# A minibinder interface on a Patescibacteria ferredoxin

The starting design is a 93-residue helical minibinder directed at a ferredoxin from the Patescibacteria group. All structures and binding outcomes described here are computed, and none comes from an experiment.

Target sequence, possibly one domain of the protein: MAKSKVITGETVELKIEIDQETCIGCGTCSVIAPDSFELDKNFKSCLKSPIKDNKKTILEAAQSCAVDAIKVIDNRSGKQLWPES

Starting binder: SREEKQAIFANLFLKFNKEAREAVKNPKVDVDALKKKVRKQVKKDFKGPNADEVADAFVDNIDAQVEAYRKGKKSAGKAGKAFVDFMKSVMDQ

Modelled complex:
Amino acid sequence: MAKSKVITGETVELKIEIDQETCIGCGTCSVIAPDSFELDKNFKSCLKSPIKDNKKTILEAAQSCAVDAIKVIDNRSGKQLWPES
Amino acid sequence: SREEKQAIFANLFLKFNKEAREAVKNPKVDVDALKKKVRKQVKKDFKGPNADEVADAFVDNIDAQVEAYRKGKKSAGKAGKAFVDFMKSVMDQ
């Protein structure tokens, strides 16, 4: 069983972090970005390998999370794109 | 197309994102009023043969989020999985 509370993954443009402790498993991220997100066996958001959705779609998926379990960071600048800080 | 449906659904989620966040966290929010608004907008924006079922799925997802958060559940569980499975089936039609 996975014991990690934070799932991480990268695309060329983005670093993505999922706080599975915070995640409520609503599935909206997997509907919006189905080539990047899925629900795991514990009904928590996790990342597909490879992550295939584009930057806009991944950001929209993260924004859909009512509890802000998904963080998106610009790989080039290191700036957190979502949640806004 | 699948890409078009994906864009419609993303737009719907984001259109109601602020209200959904408030509904999840604030028990004073009229969730029934929000569900009515969402159902109407889904039927307006999505013109597939499953429009009623898609609207039901969006509304049920709001209920699942509210329940999971307010009751301190670790996850919406099977309700979240059922939502994903159904919506992906609609996108693949």
């Amino acid at each position: 069983m996975a014991k990690s509370k934070v799932i991480t993954g990268e695309t060329v443009e983005l670093k993505i972090e999922i706080d599975q402790e915070t995640c409520i498993g609503c599935g909206t991220c997997s509907v919006i970005a189905p080539d990047s997100f899925e629900l795991d066996k514990n009904f928590k958001s996790c990342l597909k390998s490879p992550i295939k959705d584009n930057k806009k779609t991944i950001l929209e998926a993260a924004q859909s999370c009512a509890v802000d379990a998904i963080k998106v960071i610009d790989n080039r600048s290191g700036k957190q794109l979502w949640p806004e800080s | 197309s699948r890409e078009e449906k994906q864009a419609i659904f993303a737009n719907l989620f984001l259109k109601f994102n602020k209200e959904a966040r408030e509904a999840v966290k604030n028990p004073k929010v009229d969730v029934d009023a929000l569900k009515k608004k969402v159902r109407k907008q889904v039927k307006k924006d999505f013109k597939g043969p499953n429009a009623d079922e898609v609207a039901d799925a969006f509304v049920d997802n709001i209920d699942a989020q509210v329940e999971a958060y307010r009751k301190g559940k670790k996850s919406a569980g099977k309700a979240g999985k059922a939502f994903v499975d159904f919506m992906k089936s609609v996108m693949d039609q």

Binder helix 1 lies across target Thr28, Val31 and Ile32 and reaches the target's stretch from Glu60 to Asp68. Helix 3 and the following loop meet target Ile24, Cys26 and Phe43, while helix 4 runs from target Phe43 toward Val31. Each step mutates the parent, the best design so far, and is compared with it. Residues belong to the binder unless marked as the target's.

## Helix 1 and the edge of helix 3

Step 1 combines p.Arg2Val, p.Phe9Tyr and p.Leu14Val in helix 1. In the parent, Arg2 forms a salt bridge with target Asp35, Phe9 grazes target Val31, and Leu14 rests on target Glu60 and Gln63. The modelled interface deteriorates sharply. Val2 and Tyr9 hold no steady contact, and the shorter Val14 only brushes target Gln63. Lost packing may contribute, but no single mutation can be blamed.

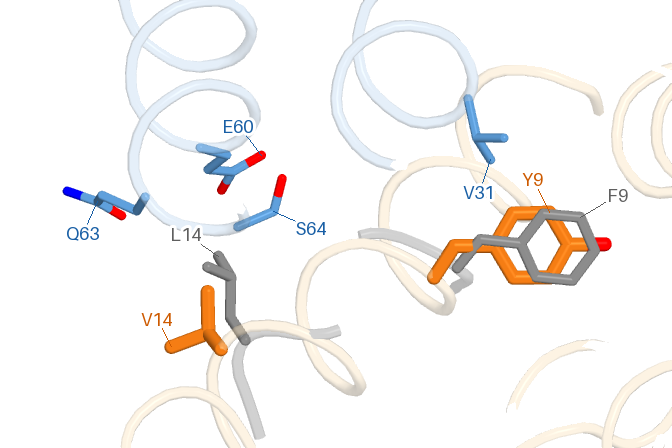
p.Leu14Val and p.Phe9Tyr near target Val31, Glu60, Gln63 and Ser64, with old side chains gray, new ones orange and target residues blue. Throughout, dashed lines are the polar contacts of just the one model drawn; some don't hold up in repeat predictions, and the text doesn't count them.

Step 2 applies p.Arg2Tyr alone, replacing the partner of target Asp35. Computed binding goes down. Tyr2 scarcely reaches target Pro34, and Gln6, Lys88 and Met91 lose packing around target Pro34 and Val31. That wider loosening may matter more than the missing salt bridge.

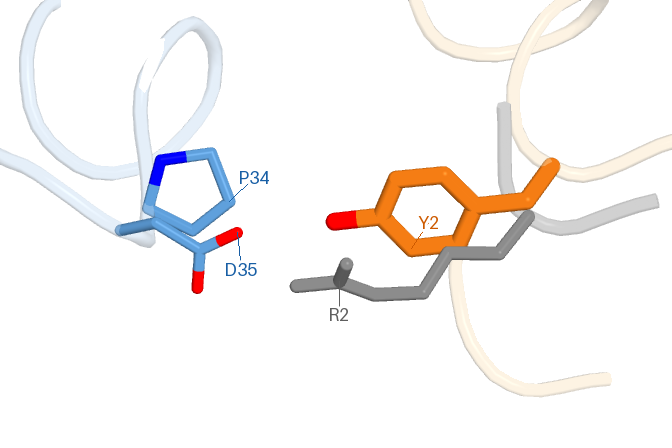
p.Arg2Tyr beside target Pro34 and Asp35.

In step 3, p.Ala68Glu alters a helix 3 residue in faint contact with target Ile24. The variant is predicted to bind more weakly. Glu68 finds no steady partner, and Ser75 stops packing on target Phe43. A carboxylate probably suits this nonpolar neighbor poorly.

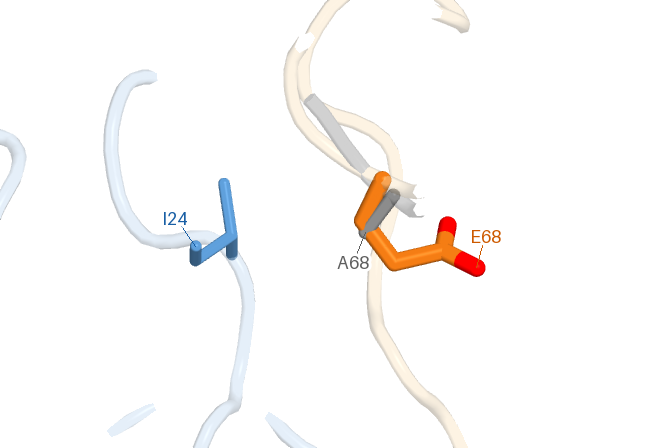
p.Ala68Glu beside target Ile24.

## The loop and its flanking helices

Step 4 joins p.Asn17Leu in helix 1 with p.Lys74Tyr and p.Gly77Thr in the loop. Asn17 hydrogen-bonds to the backbone of target Gln63, the Lys74 backbone bonds to target Lys44, and Gly77 skims target Phe43. Computed binding falls steeply. The variant cannot be placed reliably on the target, so its contacts offer no explanation.

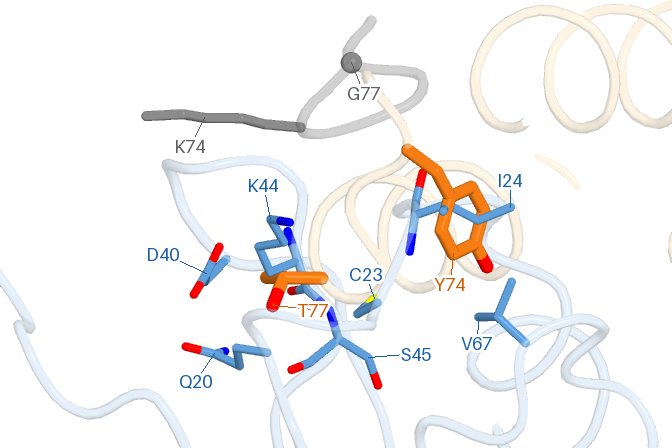
p.Lys74Tyr and p.Gly77Thr laid onto the parent's pose, near target Cys23, Ile24, Asp40 and Lys44.

Step 5 introduces p.Ser75Asp, where the loop serine packs on target Phe43 and hydrogen-bonds to its backbone. Predicted binding is essentially unchanged. Asp75 rests on target Ile24 instead, and Lys74 loses its bond to target Lys44, suggesting that the loop tolerates some rearrangement. The parent stays.

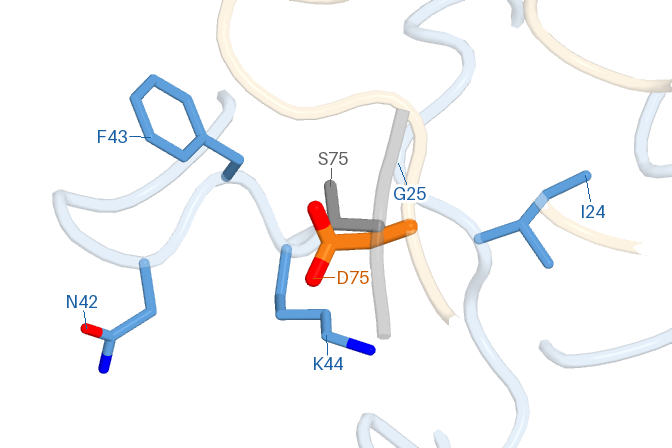
p.Ser75Asp among target Ile24, Gly25, Asn42, Phe43 and Lys44.

Step 6 changes the same serine through p.Ser75Phe, alongside p.Phe13His and p.Met91Val. Phe13 in helix 1 covers target Thr28, Val31 and Ile32, and Met91 in helix 4 also meets target Val31. The design is predicted to bind far more weakly. His13 and Val91 both lose target Val31, while Phe75 moves onto target residues 24 to 26. Poorer coverage of the hydrophobic patch and added bulk in the loop are both plausible causes.

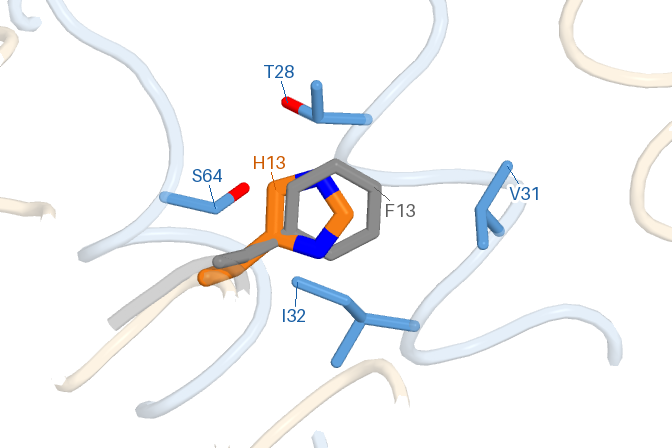
p.Phe13His facing target Thr28, Val31, Ile32 and Ser64.

In step 7, p.Lys78Ile replaces a helix 4 lysine that lies against target Phe43. The modelled interface holds level, and the parent is retained. Ile78 packs on the same ring, so an aliphatic surface appears sufficient without the charge.

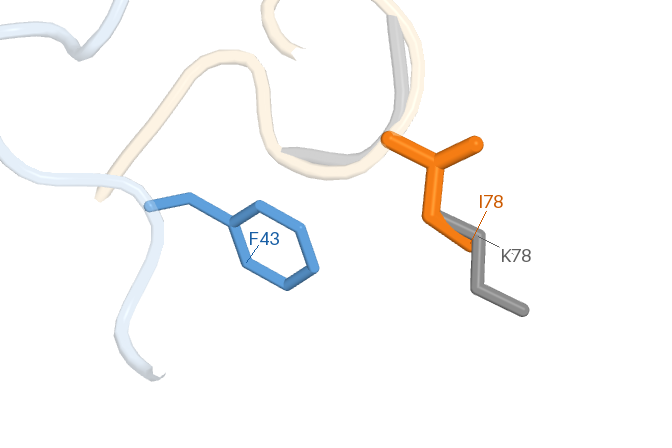
p.Lys78Ile against target Phe43.

## Helices 1 and 3 along the cysteine loops and Val31

Step 8, p.Val24Ala, trims a helix 1 residue that only grazes target Ala66. Computed binding drops by a wide margin. Ala24 has no steady contact, Arg21 loses its bond to target Gln63, and distant Arg2 and Gln6 also lose contacts. The valine may help seat the whole helix, a role its own slight contact would not reveal.

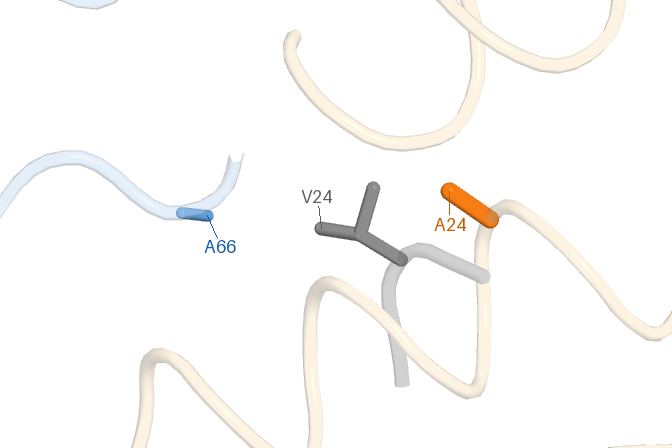
p.Val24Ala beside target Ala66.

Step 9 makes p.Asn61Leu in helix 3, where the asparagine hydrogen-bonds to the backbone of target Cys26. The modelled interface deteriorates greatly. Leu61 packs on that cysteine but cannot bond to it, and Arg2, Ser75 and Lys88 lose contacts too. Covering a polar backbone group without satisfying it is probably costly.

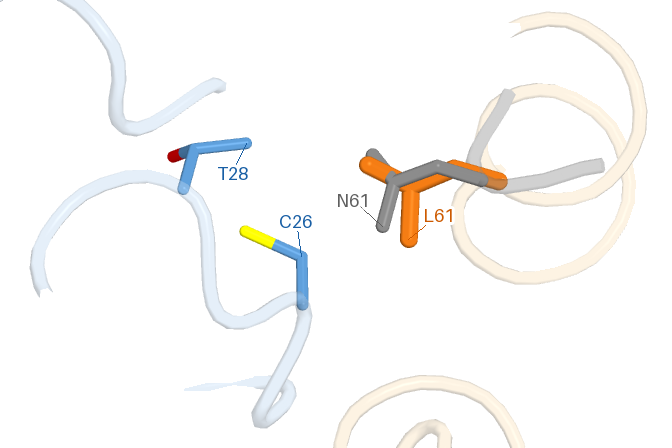
p.Asn61Leu near target Cys26 and Thr28.

With p.Phe9Ile, step 10 exchanges the ring that brushes target Val31 for a branched chain. Computed binding barely moves, and the parent stands. Ile9 makes the same marginal contact. The Arg2 salt bridge also disappears, which suggests that it is dispensable.

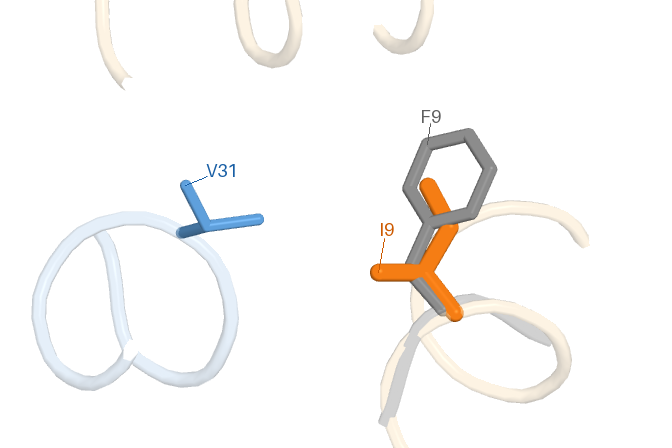
p.Phe9Ile beside target Val31.

Step 11 combines p.Arg2Tyr, p.Leu14His and p.Lys81Asn. The original residues meet target Asp35, target Glu60 and Gln63, and target Phe43, respectively. This variant is predicted to bind more weakly. Asn81 in helix 4 keeps its contact, but His14 only skims target Gln63 and Tyr2 target Pro34. Since p.Arg2Tyr alone lowers computed binding, the effect of the other two remains uncertain.

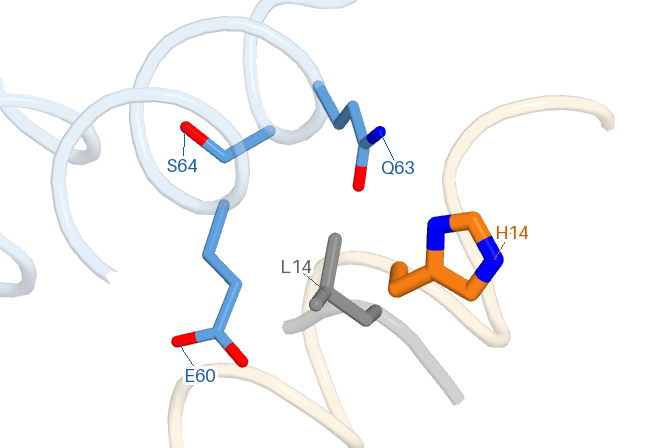
p.Leu14His near target Glu60, Gln63 and Ser64.

Step 12 introduces p.Arg21Val in helix 1. The arginine hydrogen-bonds to the backbones of target Gln63 and Cys65, packs on target Ala66 and forms a salt bridge with target Asp68. A large fall in computed binding follows. No dependable pose emerges. Valine lacks the reach, charge and hydrogen-bond donors of arginine, so the mutation probably removes an anchor.

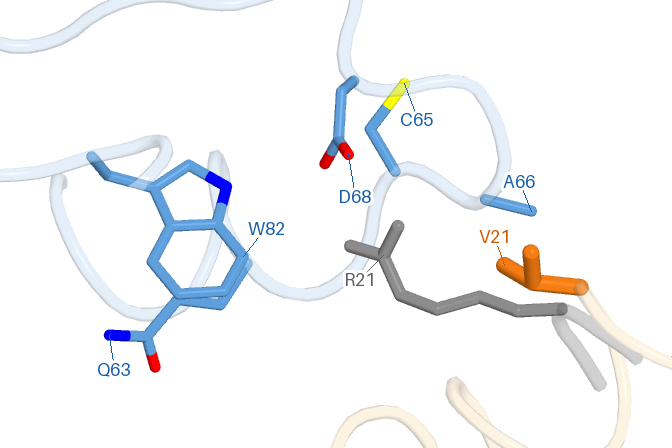
p.Arg21Val laid onto the parent's pose, with target Gln63, Cys65, Ala66, Asp68 and Trp82.

In step 13, p.Phe9Val shortens the side chain at the edge of target Val31. The modelled interface is about as good as before, and the parent remains. Val9 still grazes that residue, although Phe13 and Lys88 shed some contacts. Position 9 evidently needs no aromatic ring.

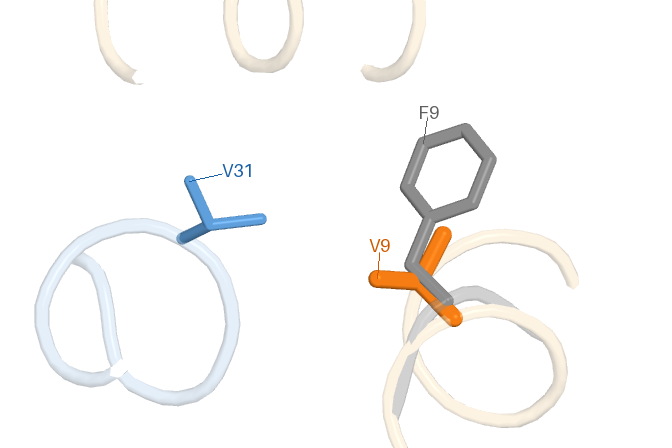
p.Phe9Val beside target Val31.

Step 14, p.Ala20Val, enlarges a helix 1 residue with no steady target contact. Computed binding goes up, and this variant becomes the parent. Val20 has no lasting contact either, but Asn17 gains a hydrogen bond to the backbone of target Ser64. The added bulk may act indirectly by adjusting how the helix sits.

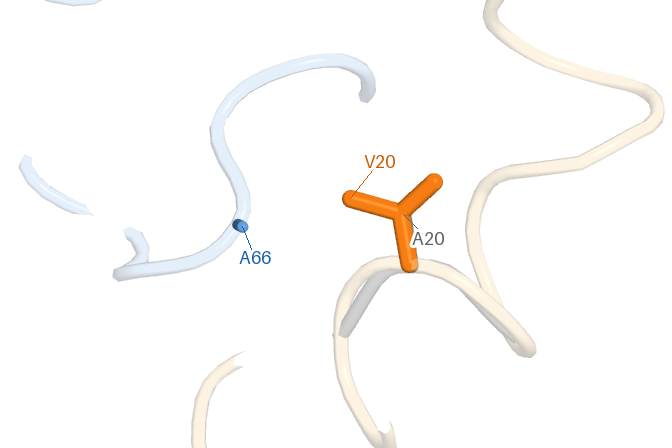
p.Ala20Val near target Ala66.

Step 15 adds p.Gln6His, p.Phe13Ile and p.Lys81Gln. Gln6 bonds to the backbone of target Ile32 and packs on target Pro34, Phe13 covers target Thr28, Val31 and Ile32, and Lys81 rests on target Phe43. The design is predicted to bind more tightly, and all three mutations are carried forward. His6 keeps the hydrogen bond, Ile13 keeps all three partners, and Gln81 extends to target Leu39. Leu14 trades target Gln63 for Ile32 and Ser64, while the Arg2 salt bridge is lost. Helix 1 may fit more snugly, though the credit cannot be divided.

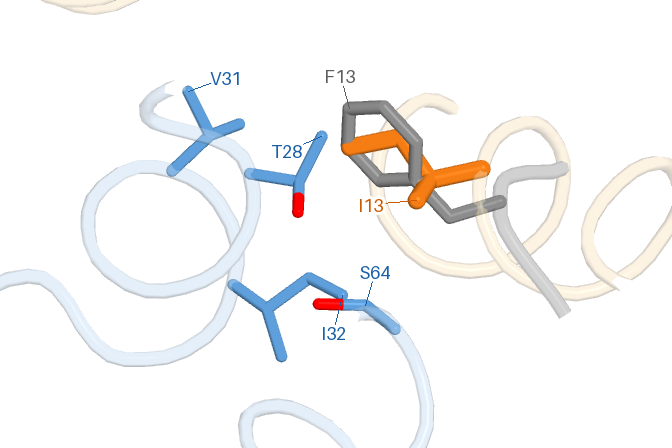
p.Phe13Ile facing target Thr28, Val31, Ile32 and Ser64.

## The loop and backbone contacts on either side

Step 16 applies p.Ser75Arg. In this parent, the serine bonds to the backbone of target Phe43 and packs on target Lys44. The modelled interface deteriorates. Arg75 loses both contacts and only brushes target Ile24. Given that aspartate is tolerated, the likelier cause is bulk or positive charge near the target lysine, rather than the lost bond.

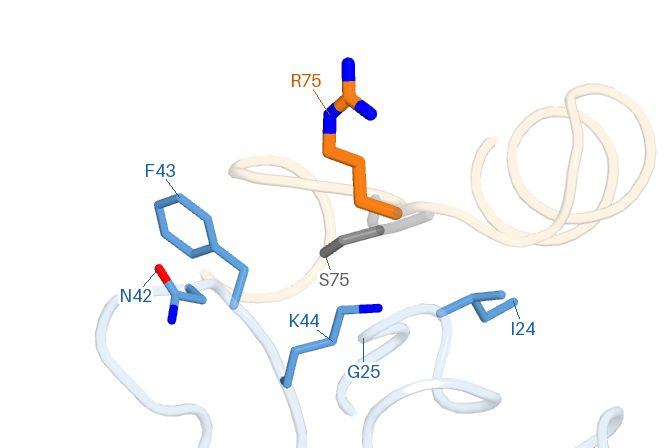
p.Ser75Arg among target Ile24, Gly25, Asn42, Phe43 and Lys44.

Step 17 groups p.Ser75Gly, p.Gly77Asn and p.Lys78Leu. All three original residues touch target Phe43, Gly77 only lightly. Computed binding stays about level, so the parent is kept. Gly75 has no steady contact, Asn77 skims target Ile24, Gly25 and Phe43, and Leu78 preserves the packing. Lys74 and Ala76 lose their backbone bonds, again suggesting an adaptable loop.

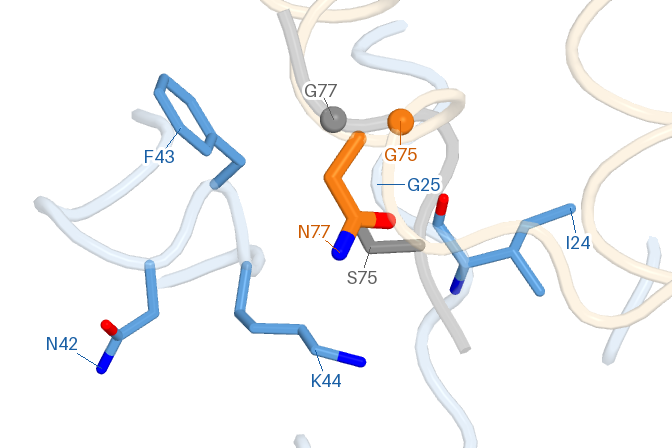
p.Ser75Gly and p.Gly77Asn near target Ile24, Gly25, Phe43 and Lys44, with the parent laid onto the new pose.

In step 18, p.Asn17Thr replaces the helix 1 residue bonded to the backbones of target Gln63 and Ser64. No clear change in predicted binding results, and asparagine stays. Thr17 packs on target Ser64, which may offset the two lost bonds.

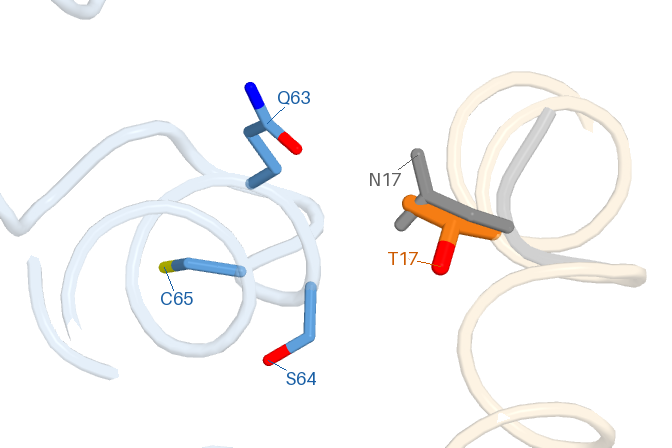
p.Asn17Thr beside target Gln63, Ser64 and Cys65.

Step 19 combines p.Asn61Thr with p.Gly80Ala and p.Phe83Pro in helix 4. Asn61 bonds to the backbone of target Cys26, Gly80 grazes target residues 25 to 27 and Leu39, and Phe83 packs on target Val31. Computed binding goes down. Ala80 packs on target Cys26, but Thr61 and Pro83 have no steady partners. The lost bond, the lost ring and proline's tendency to distort helices could each contribute.

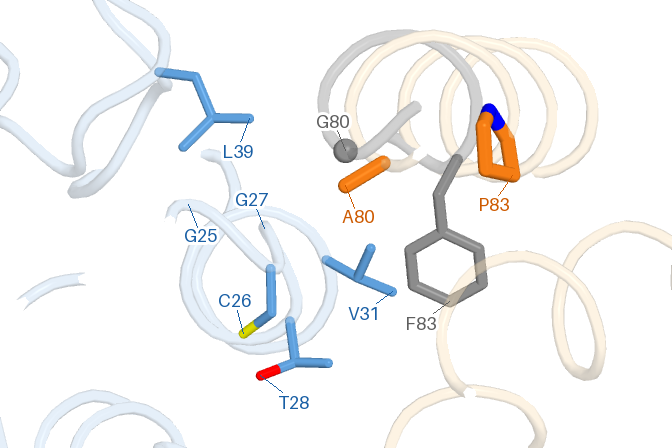
p.Gly80Ala and p.Phe83Pro near target Gly25, Cys26, Gly27, Thr28, Val31 and Leu39.

## What the predictions favor

The best design comes from step 15 and carries p.Gln6His, p.Phe13Ile, p.Ala20Val and p.Lys81Gln. It is predicted to bind much more tightly than the start, with a confidently modelled interface.

Final binder: SREEKHAIFANLILKFNKEVREAVKNPKVDVDALKKKVRKQVKKDFKGPNADEVADAFVDNIDAQVEAYRKGKKSAGKAGQAFVDFMKSVMDQ

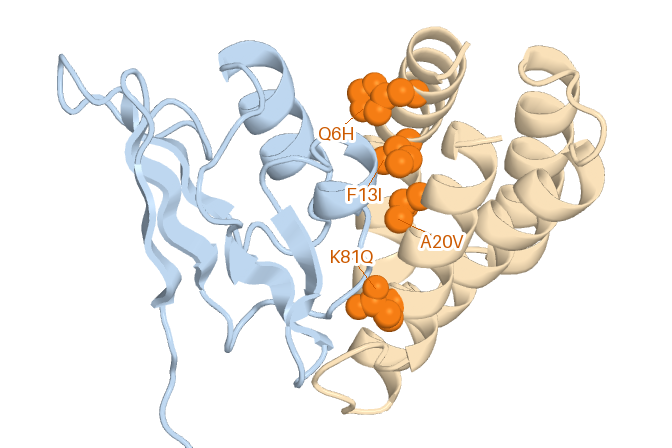
The final complex, with the target pale blue, the binder pale orange and side chains that differ from the start as orange spheres.

The predictions favor polar anchors on the target's exposed backbone: arginine at binder position 21 for target Gln63, Cys65 and the charge of Asp68, and asparagine at 61 for target Cys26. His6 and Asn17 add further backbone bonds, although threonine also serves at 17.

Target Thr28, Val31 and Ile32 form a patch that favors nonpolar cover, supplied by Ile13, Leu14, Phe83 and Met87. Valines at 20 and 24 are preferred over alanine, probably for how they seat helix 1. Positions 9 and 78 accept several aliphatic side chains, and 75 tolerates small ones.

The models disfavor hydrophobic replacements for the anchors at 21 and 61, tyrosine at 2, glutamate at 68 beside target Ile24, and arginine at 75 near target Lys44.